# Mutating a nanobody against endoribonuclease YbeY

The surface of YbeY covered by this nanobody takes in the N-terminal strand, the loop after it, several other strands and a helical stretch bearing leucine and tyrosine side chains. The target protein comes from an unclassified member of the Parcubacteria group.

Target sequence: MTAFRNLTKQKPPVLAWQKLKNYVLGGKYELSLVLAGDRLLKNLNKRYRKKNKSADILSFSLSKNQGEIFINLKRCRRDLAFFYIHGLLHLKGLSHGVKMKNKEEAIMKKFGIKNYGK

Starting nanobody: QVQLQESGGGLVQAGGSLRLSCATSTHISSRYVMAWFRQAPGKEREFVAVLLGLRGVTDYANSVKNRFTISRDNAKNTVYLQMNSLKPEDTAVYYCAASRGNITARLPDGYDNWGQGTQVTVSS

Predicted structure:
């Protein structure tokens, strides 16, 4: 199940949020997805990553079947689908690199997703 | 479905403080978004504060920022609103709200569980 929470005043693009989550993480995975702005992502990055700057995305794995993704809608609106898929793959346990990039492209192609940001 | 009950309202002089409590009928897990809204006579319900997520992320309406604090005590299944430096314009019925669903936090539309409200009256 995906719990989607928008803390911004902007509407997000339409995206297959639940279908993507189920494809990458499985149907039993409980995902909390939060869309927010620079202030929240900067505070989280400072508190949990000890970095005093905003972030595009932060992922927190809590168990094998539970996690959170925070996405900075202000910074990521144009590429929101890419960042969401990136976060899902990170929760699945992939690290940055060629394998992650290849899986990102494959998933975007499978779901017919194009990165048309502003 | 969770049942919510507010308490702690009352009459207070301007500059004073109150702490509102929102008791829940069951454990409020990290899966719930908890919020406070308020409604003055003749006005629509307005957002006050929200608390969500495993990290206890909070956000506030500009009119109450730095004066009000939302918090939770998971052991007591209770969410609080600490209200400091109260002003007459804070006079309203305060409502606790909850959702496990998809929401835009500042809008009441996605909250499907509400308390009956508690009156806060700030006199000058």

Residues are numbered sequentially along each chain, not by an antibody scheme. All structures and all gains or losses in binding are computed predictions, with no measurement to confirm them. Each round mutates the best design so far and is compared with it.

## Round 1: Leu54Met

Problem: What happens when Leu54 in the nanobody's CDR2 becomes methionine?

Solution: The variant is predicted to bind worse and is dropped. Leu54 rests against target Leu62, and its backbone hydrogen-bonds to target Glu68. Methionine is also hydrophobic, though longer and more flexible. The variant cannot be placed reliably on the target, so the cause is unclear.

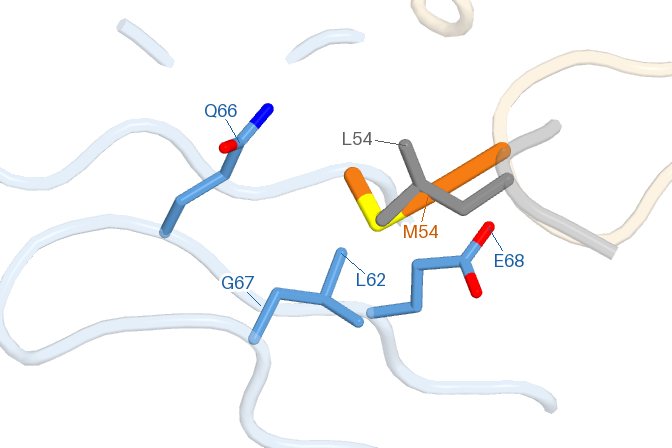
Leu54Met is laid onto the earlier design's pose near target Leu62 and Glu68, with the old side chain gray, the new one orange and target residues blue. Here and below, any dashes link polar atoms that lie close in one sampled model; the description keeps to bonds found in a majority of the models.

## Round 2: Gly101Tyr

Problem: How does tyrosine fare in place of Gly101 in CDR3?

Solution: Predicted affinity is far lower, and no dependable pose emerges. The backbone of Gly101 hydrogen-bonds to target Arg5. Glycine takes little room and permits unusual backbone angles, so a large ring may crowd the target's first strand or distort the loop. Glycine stays.

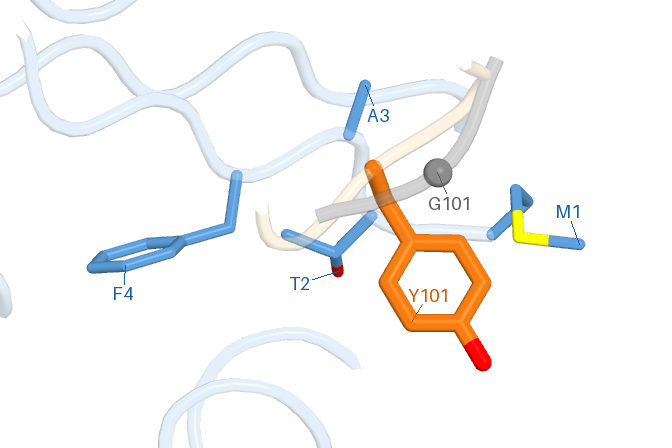
Gly101Tyr is shown beside target Met1, Thr2, Ala3 and Phe4.

## Round 3: Asn102Ala + Thr104Ala + Ala105Asp

Problem: What follows from putting two alanines and an aspartate into CDR3?

Solution: The calculation strongly disfavors the set and leaves its placement uncertain. In the parent, Asn102 lies against target Phe4 and hydrogen-bonds to its backbone, Thr104 only grazes target Asn6 and Thr8, and Ala105 pairs backbone to backbone with Asn6. Alanine cannot supply asparagine's side-chain bond, and aspartate brings charge to the paired segment. Either could matter, and none of the mutations is kept.

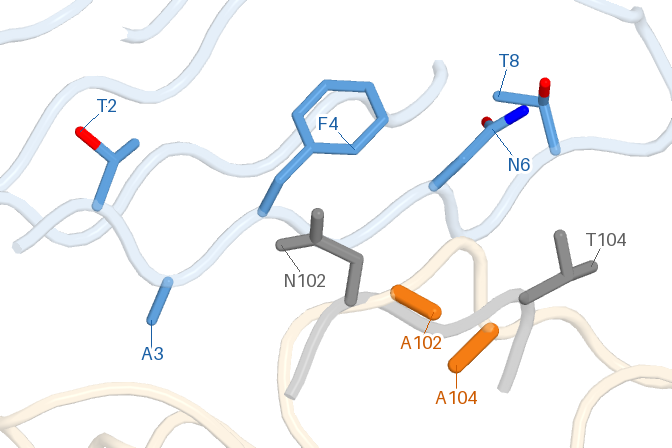
Asn102Ala and Thr104Ala appear with target Phe4, Asn6 and Thr8.

## Round 4: Val33Trp + Val57Tyr + Asn102Trp

Problem: What is the effect of an aromatic substitution in each CDR?

Solution: This design is predicted to bind far worse and is discarded. Val33 in CDR1 ordinarily touches target Arg5, Val57 in CDR2 meets target Leu40 and Phe70, and Asn102 in CDR3 bonds to the backbone of target Phe4. All the replacements are much bulkier, which suggests crowding, but without a trustworthy pose no clash can be located.

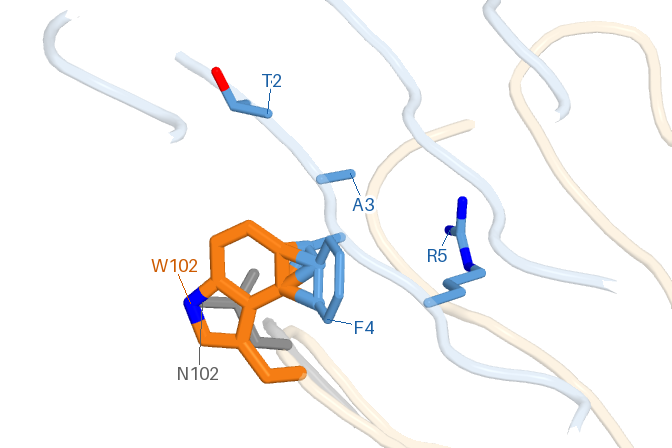
Asn102Trp is drawn alongside target Thr2, Ala3, Phe4 and Arg5.

## Round 5: Arg106Leu

Problem: How does the design respond when Arg106 in CDR3 becomes leucine?

Solution: It is predicted to bind better and becomes the best design so far. Arginine's hydrogen bond to the backbone of target Leu7 gives way to leucine packing against target Lys9. The hydrocarbon stem of lysine can suit a nonpolar neighbor, and shedding a positive charge beside this basic target may also help.

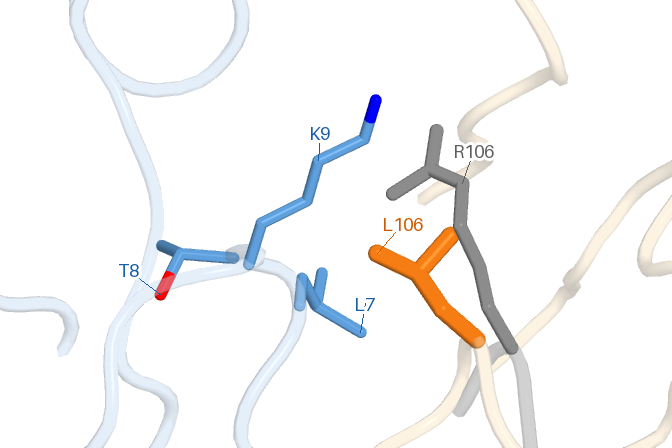
Arg106Leu is shown next to target Leu7, Thr8 and Lys9.

## Round 6: Arg31Leu + Thr104Leu + Leu106His

Problem: Where do leucines at 31 in CDR1 and 104 in CDR3, plus histidine at 106, leave the design?

Solution: Predicted affinity is much lower, with no reliable complex, so the parent stands. Arg31 forms a salt bridge with target Glu30 and a backbone hydrogen bond to target Arg5. Thr104 now sits against target Asn6, and Leu106 against target Lys9. Leucine cannot form the salt bridge, a plausible cost that cannot be separated from the CDR3 changes.

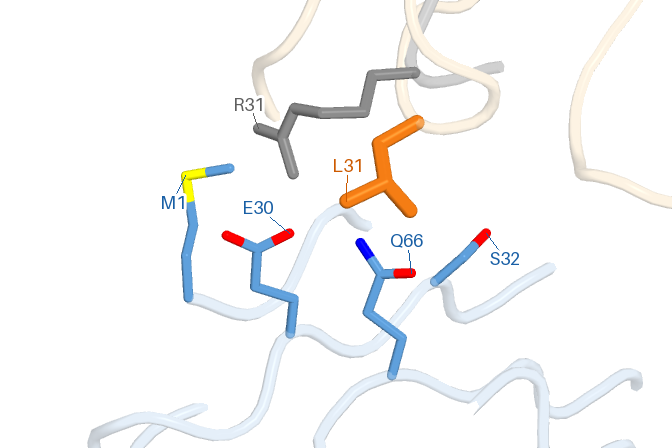
Arg31Leu appears with target Met1, Glu30, Ser32 and Gln66.

## Round 7: Gly101Leu + Ile103Leu + Leu106Phe

Problem: What comes of these three hydrophobic substitutions in CDR3?

Solution: They are strongly disfavored by the calculation and are set aside. The variant has no convincing pose. Before mutation, Gly101 bonds to target Arg5, Ile103 touches Arg5 while pairing with the backbone of target Phe4 and Asn6, and Leu106 meets target Lys9. Round 2 makes the loss of glycine a suspect, although replacing the strand-favoring isoleucine or enlarging residue 106 could contribute.

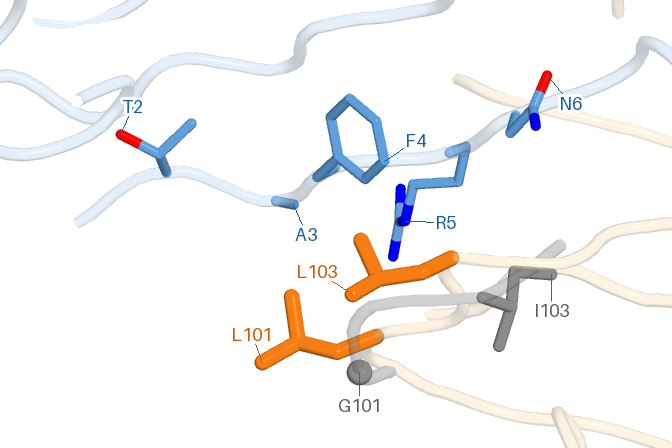
Ile103Leu and Gly101Leu are laid onto the earlier design's pose along target Thr2 to Asn6.

## Round 8: Asp59Phe

Problem: What does exchanging Asp59 in CDR2 for phenylalanine do?

Solution: The variant is predicted to bind worse, so aspartate stays. Asp59 makes a salt bridge with target Arg39. The mutant docks differently, with Phe59 against target Ala3, Glu30, Leu31 and Ser32. The charge pair may help orient the nanobody, and the ring's contacts in the new arrangement do not appear to compensate.

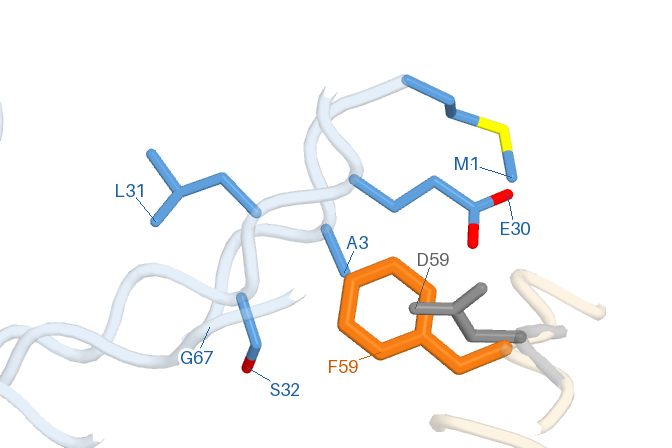
Asp59Phe is shown with the old binder laid onto the new pose, near target Ala3, Glu30, Leu31 and Ser32.

## Round 9: Ile103Asp

Problem: How does aspartate compare with Ile103 in CDR3?

Solution: Predicted affinity is far lower, and isoleucine is retained. Ile103 pairs its backbone with target Phe4 and Asn6 and leans on target Arg5. Aspartate might attract that arginine, but it is a poor strand former and costly to bury. Disrupted pairing is a reasonable inference, though the variant yields no secure pose to check.

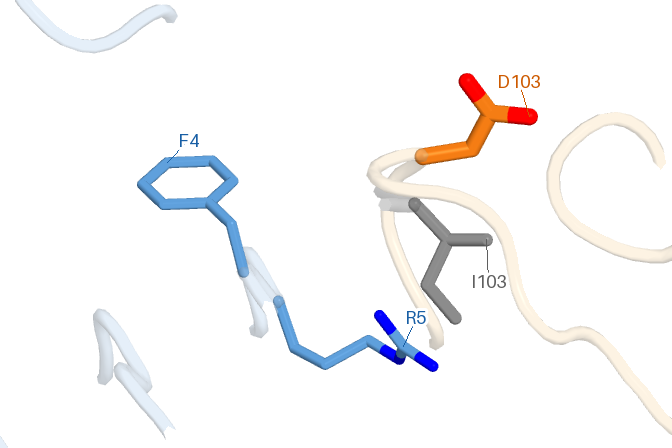
Ile103Asp is drawn beside target Phe4 and Arg5.

## Round 10: Arg55Leu

Problem: What is the result of turning Arg55 in CDR2 into leucine?

Solution: The calculation favors this mutation, which joins Leu106 in the best design so far. Arg55 lies against target Tyr48 and Phe60 and forms a salt bridge with target Glu68. Leucine gives up the bridge but contacts Tyr48, Phe60 and Phe70, while its backbone hydrogen-bonds to Glu68.

Nearby, nanobody Leu52 gains contact with target Val34, and nanobody Leu54 with target Ser32 and Gly67. A compact nonpolar side chain seems to fit this aromatic patch and let CDR2 settle closer.

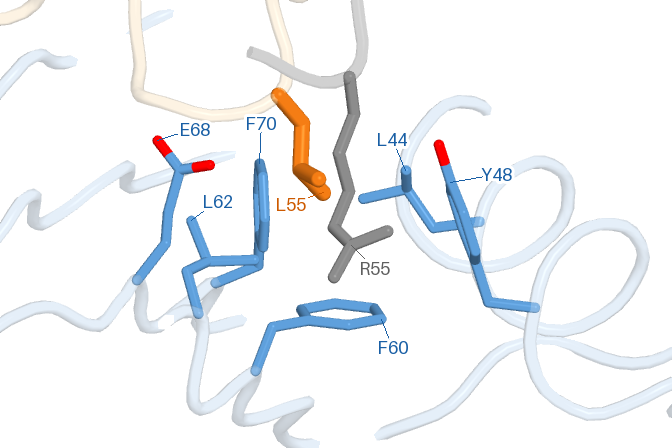
Arg55Leu appears among target Tyr48, Phe60, Glu68 and Phe70.

## Round 11: Val33Tyr + Gly101Ala + Ile103Asn

Problem: How does this CDR1 mutation fare together with two in CDR3?

Solution: The combination is predicted to bind far worse, has no settled pose and is dropped. In the parent, Val33 and Ile103 both contact target Arg5, Ile103 pairs with target Phe4 and Asn6, and Gly101 lightly brushes target Ala3 to Arg5. Added bulk and polarity may upset the fit along this strand, but no single mutation can be blamed.

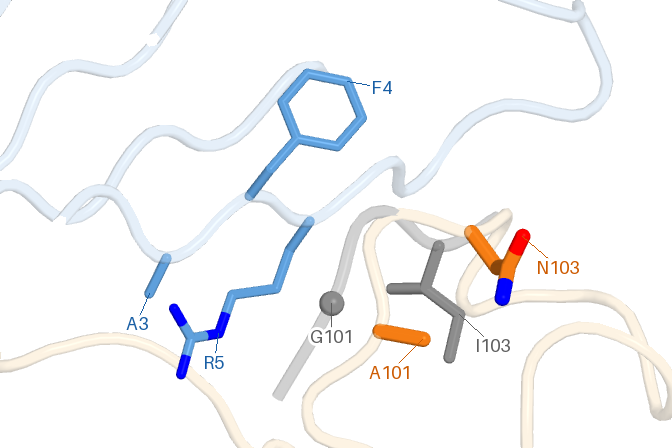
Ile103Asn and Gly101Ala are shown with target Ala3, Phe4 and Arg5.

## Round 12: Leu55Phe

Problem: What changes if Leu55 in CDR2 becomes phenylalanine?

Solution: Predicted affinity is lower, so leucine remains. Phenylalanine still reaches target Tyr48, Phe60 and Phe70, but the backbone hydrogen bond to target Glu68 disappears. The larger, rigid ring may hold the loop away from that partner. Both arginine and phenylalanine lack this bond and trail leucine, suggesting that size matters here.

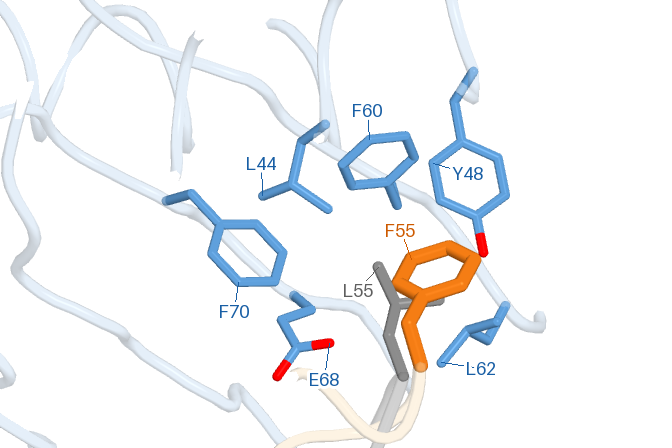
Leu55Phe is drawn among target Tyr48, Phe60, Glu68 and Phe70.

## Round 13: Val57Glu

Problem: How does glutamate perform in place of Val57 in CDR2?

Solution: It is disfavored by the calculation and is not kept. Valine nestles against target Leu40 and Phe70. Glutamate retains Phe70, trades Leu40 for Leu44 and forms a salt bridge with target Arg47. The new bridge probably does not repay the cost of stripping water from a carboxylate in such hydrophobic surroundings.

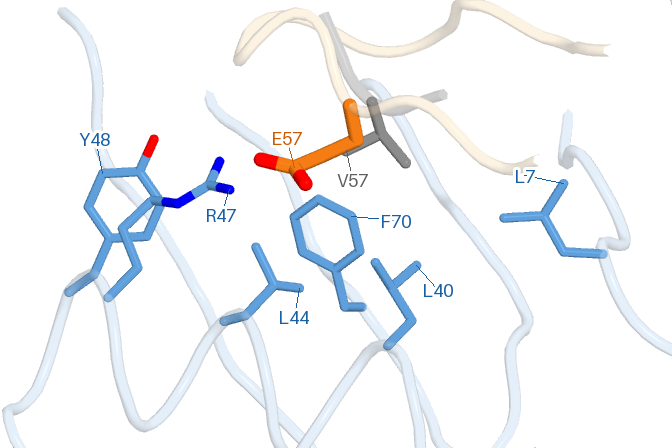
Val57Glu appears with target Leu40, Leu44, Arg47 and Phe70.

## Round 14: Leu54Gln + Arg100Lys + Thr104Ile

Problem: What do glutamine in CDR2 and lysine and isoleucine in CDR3 do together?

Solution: The design is predicted to bind much worse and is abandoned. Leu54 in the parent covers target Ser32, Leu62 and Gln66 to Glu68. The backbone of Arg100 bonds to target Arg5, and Thr104 now hydrogen-bonds to target Asn6. Glutamine makes a packing position polar, lysine shortens the basic side chain, and isoleucine removes a hydroxyl. With the pose unresolved, their separate effects are unknown.

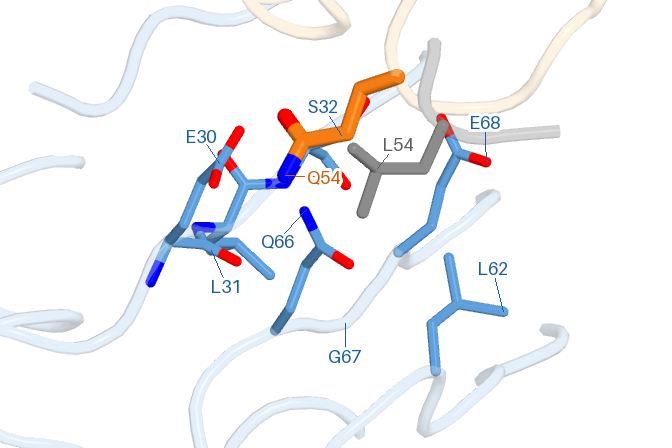
Leu54Gln is laid onto the earlier design's pose near target Ser32, Leu62, Gln66 and Glu68.

## Round 15: Leu54Ile

Problem: What happens when Leu54 in CDR2 is replaced by its isomer?

Solution: Predicted affinity is about the same, and leucine stays. Isoleucine preserves contact with target Ser32, Leu62, Gln66 and Glu68, including the backbone hydrogen bond to Glu68, and loses Gly67. The site appears to tolerate different branching in a hydrophobic side chain of equal size.

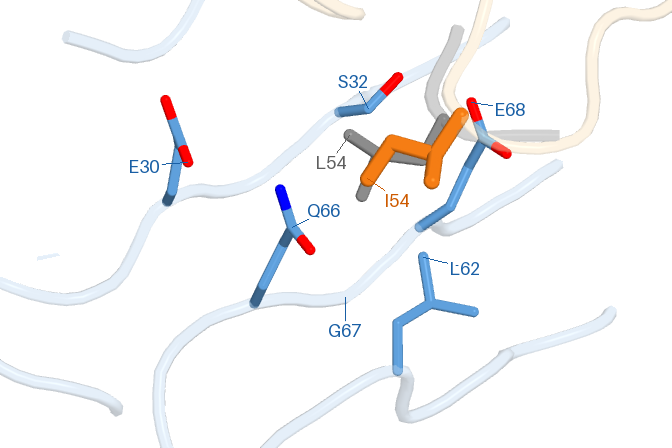
Leu54Ile is shown with target Ser32, Leu62, Gln66, Gly67 and Glu68.

## Round 16: Leu54Met + Leu106Arg + Gly110Gln

Problem: How does methionine at 54 in CDR2 fare alongside arginine at 106 and glutamine at 110 in CDR3?

Solution: The set is predicted to bind better and is carried forward whole. Met54 keeps leucine's contacts and extends to target Glu30. Arg106 gives up packing on target Lys9 and restores the bond to target Leu7's backbone, despite sitting near the like charge of target Arg39. Neither residue at 110 has a lasting target contact.

Elsewhere, nanobody Arg31 gains contact with target Met1, and framework Lys65 with target Arg39. Nanobody Asn102 and Ile103 lose their packing on target Ala3 and Arg5, respectively.

No mutation can take the credit alone. Methionine is disfavored in round 1, and leucine is preferred to Arg106 in round 5, both with Arg55 present. These positions may therefore depend on the surrounding sequence.

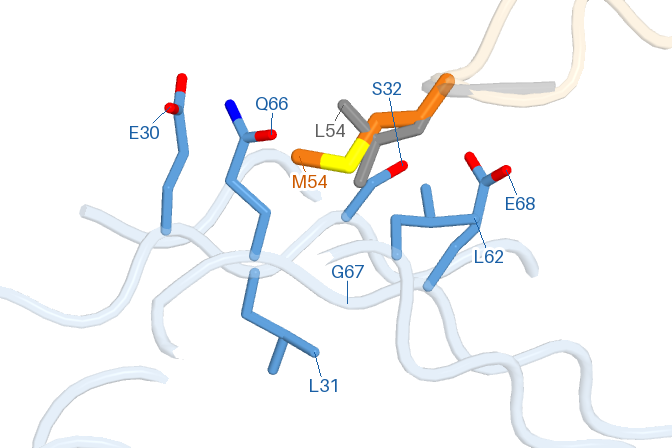
Leu54Met is drawn beside target Glu30, Ser32, Leu62 and Gln66 to Glu68.

## Round 17: Thr104Gln

Problem: What is the effect of glutamine in place of Thr104 in CDR3?

Solution: The calculation finds little difference, so threonine is retained. Glutamine still touches target Asn6 but exchanges the hydrogen bond to it for bonds to the backbone of target Thr8 and Lys9. Nanobody Asp59 gains contact with target Leu7, while nanobody Arg31 loses target Met1. The gains and losses seem to cancel.

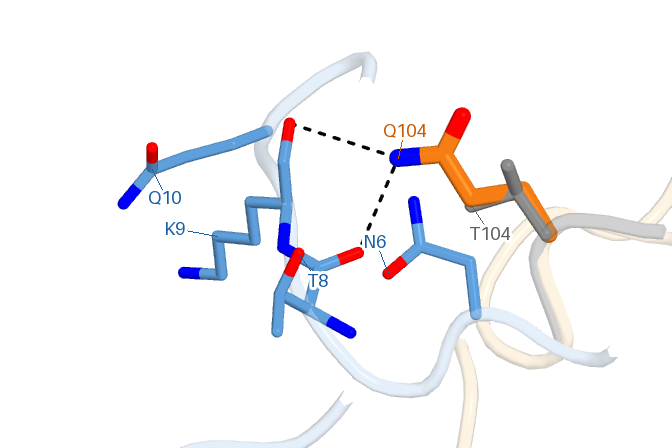
Thr104Gln appears with target Asn6, Thr8, Lys9 and Gln10.

## The final design

The best design overall comes from round 16 and differs from the start by Leu54Met + Arg55Leu + Gly110Gln, with position 106 back at arginine. It is predicted to bind far better than the starting nanobody, through a confidently modelled interface.

Final nanobody: QVQLQESGGGLVQAGGSLRLSCATSTHISSRYVMAWFRQAPGKEREFVAVLLGMLGVTDYANSVKNRFTISRDNAKNTVYLQMNSLKPEDTAVYYCAASRGNITARLPDQYDNWGQGTQVTVSS

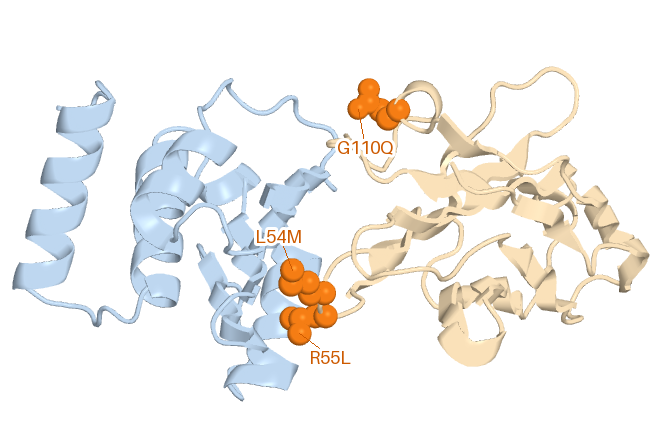
The whole final complex shows the target in pale blue, the binder in pale orange and the side chains that differ from the start as orange spheres.

## What this target wants from a binder

The predictions favor a CDR3 that runs along the target's first strand, with nanobody residues 100 to 105 hydrogen-bonding to target Phe4, Arg5 and Asn6. They support keeping Gly101 and Ile103, where tyrosine and aspartate, respectively, are strongly disfavored. Asn102 and a compact Val33 also look worth keeping, though these are changed only in combinations. Position 104 accepts polar threonine or glutamine, and the choice of leucine or arginine at 106 appears to depend on context.

In CDR2, the predictions favor moderately sized hydrophobic residues: leucine at 55 against target Tyr48, Phe60 and Phe70, and valine at 57 against target Leu40 and Phe70. Position 54, over target Leu62, takes leucine or isoleucine, or methionine in the final combination.

The favored designs retain salt bridges from nanobody Arg31 to target Glu30 and from nanobody Asp59 to target Arg39. The calculations argue against charge at 55 or 57, phenylalanine at 55 or 59, and added bulk along the target's first strand.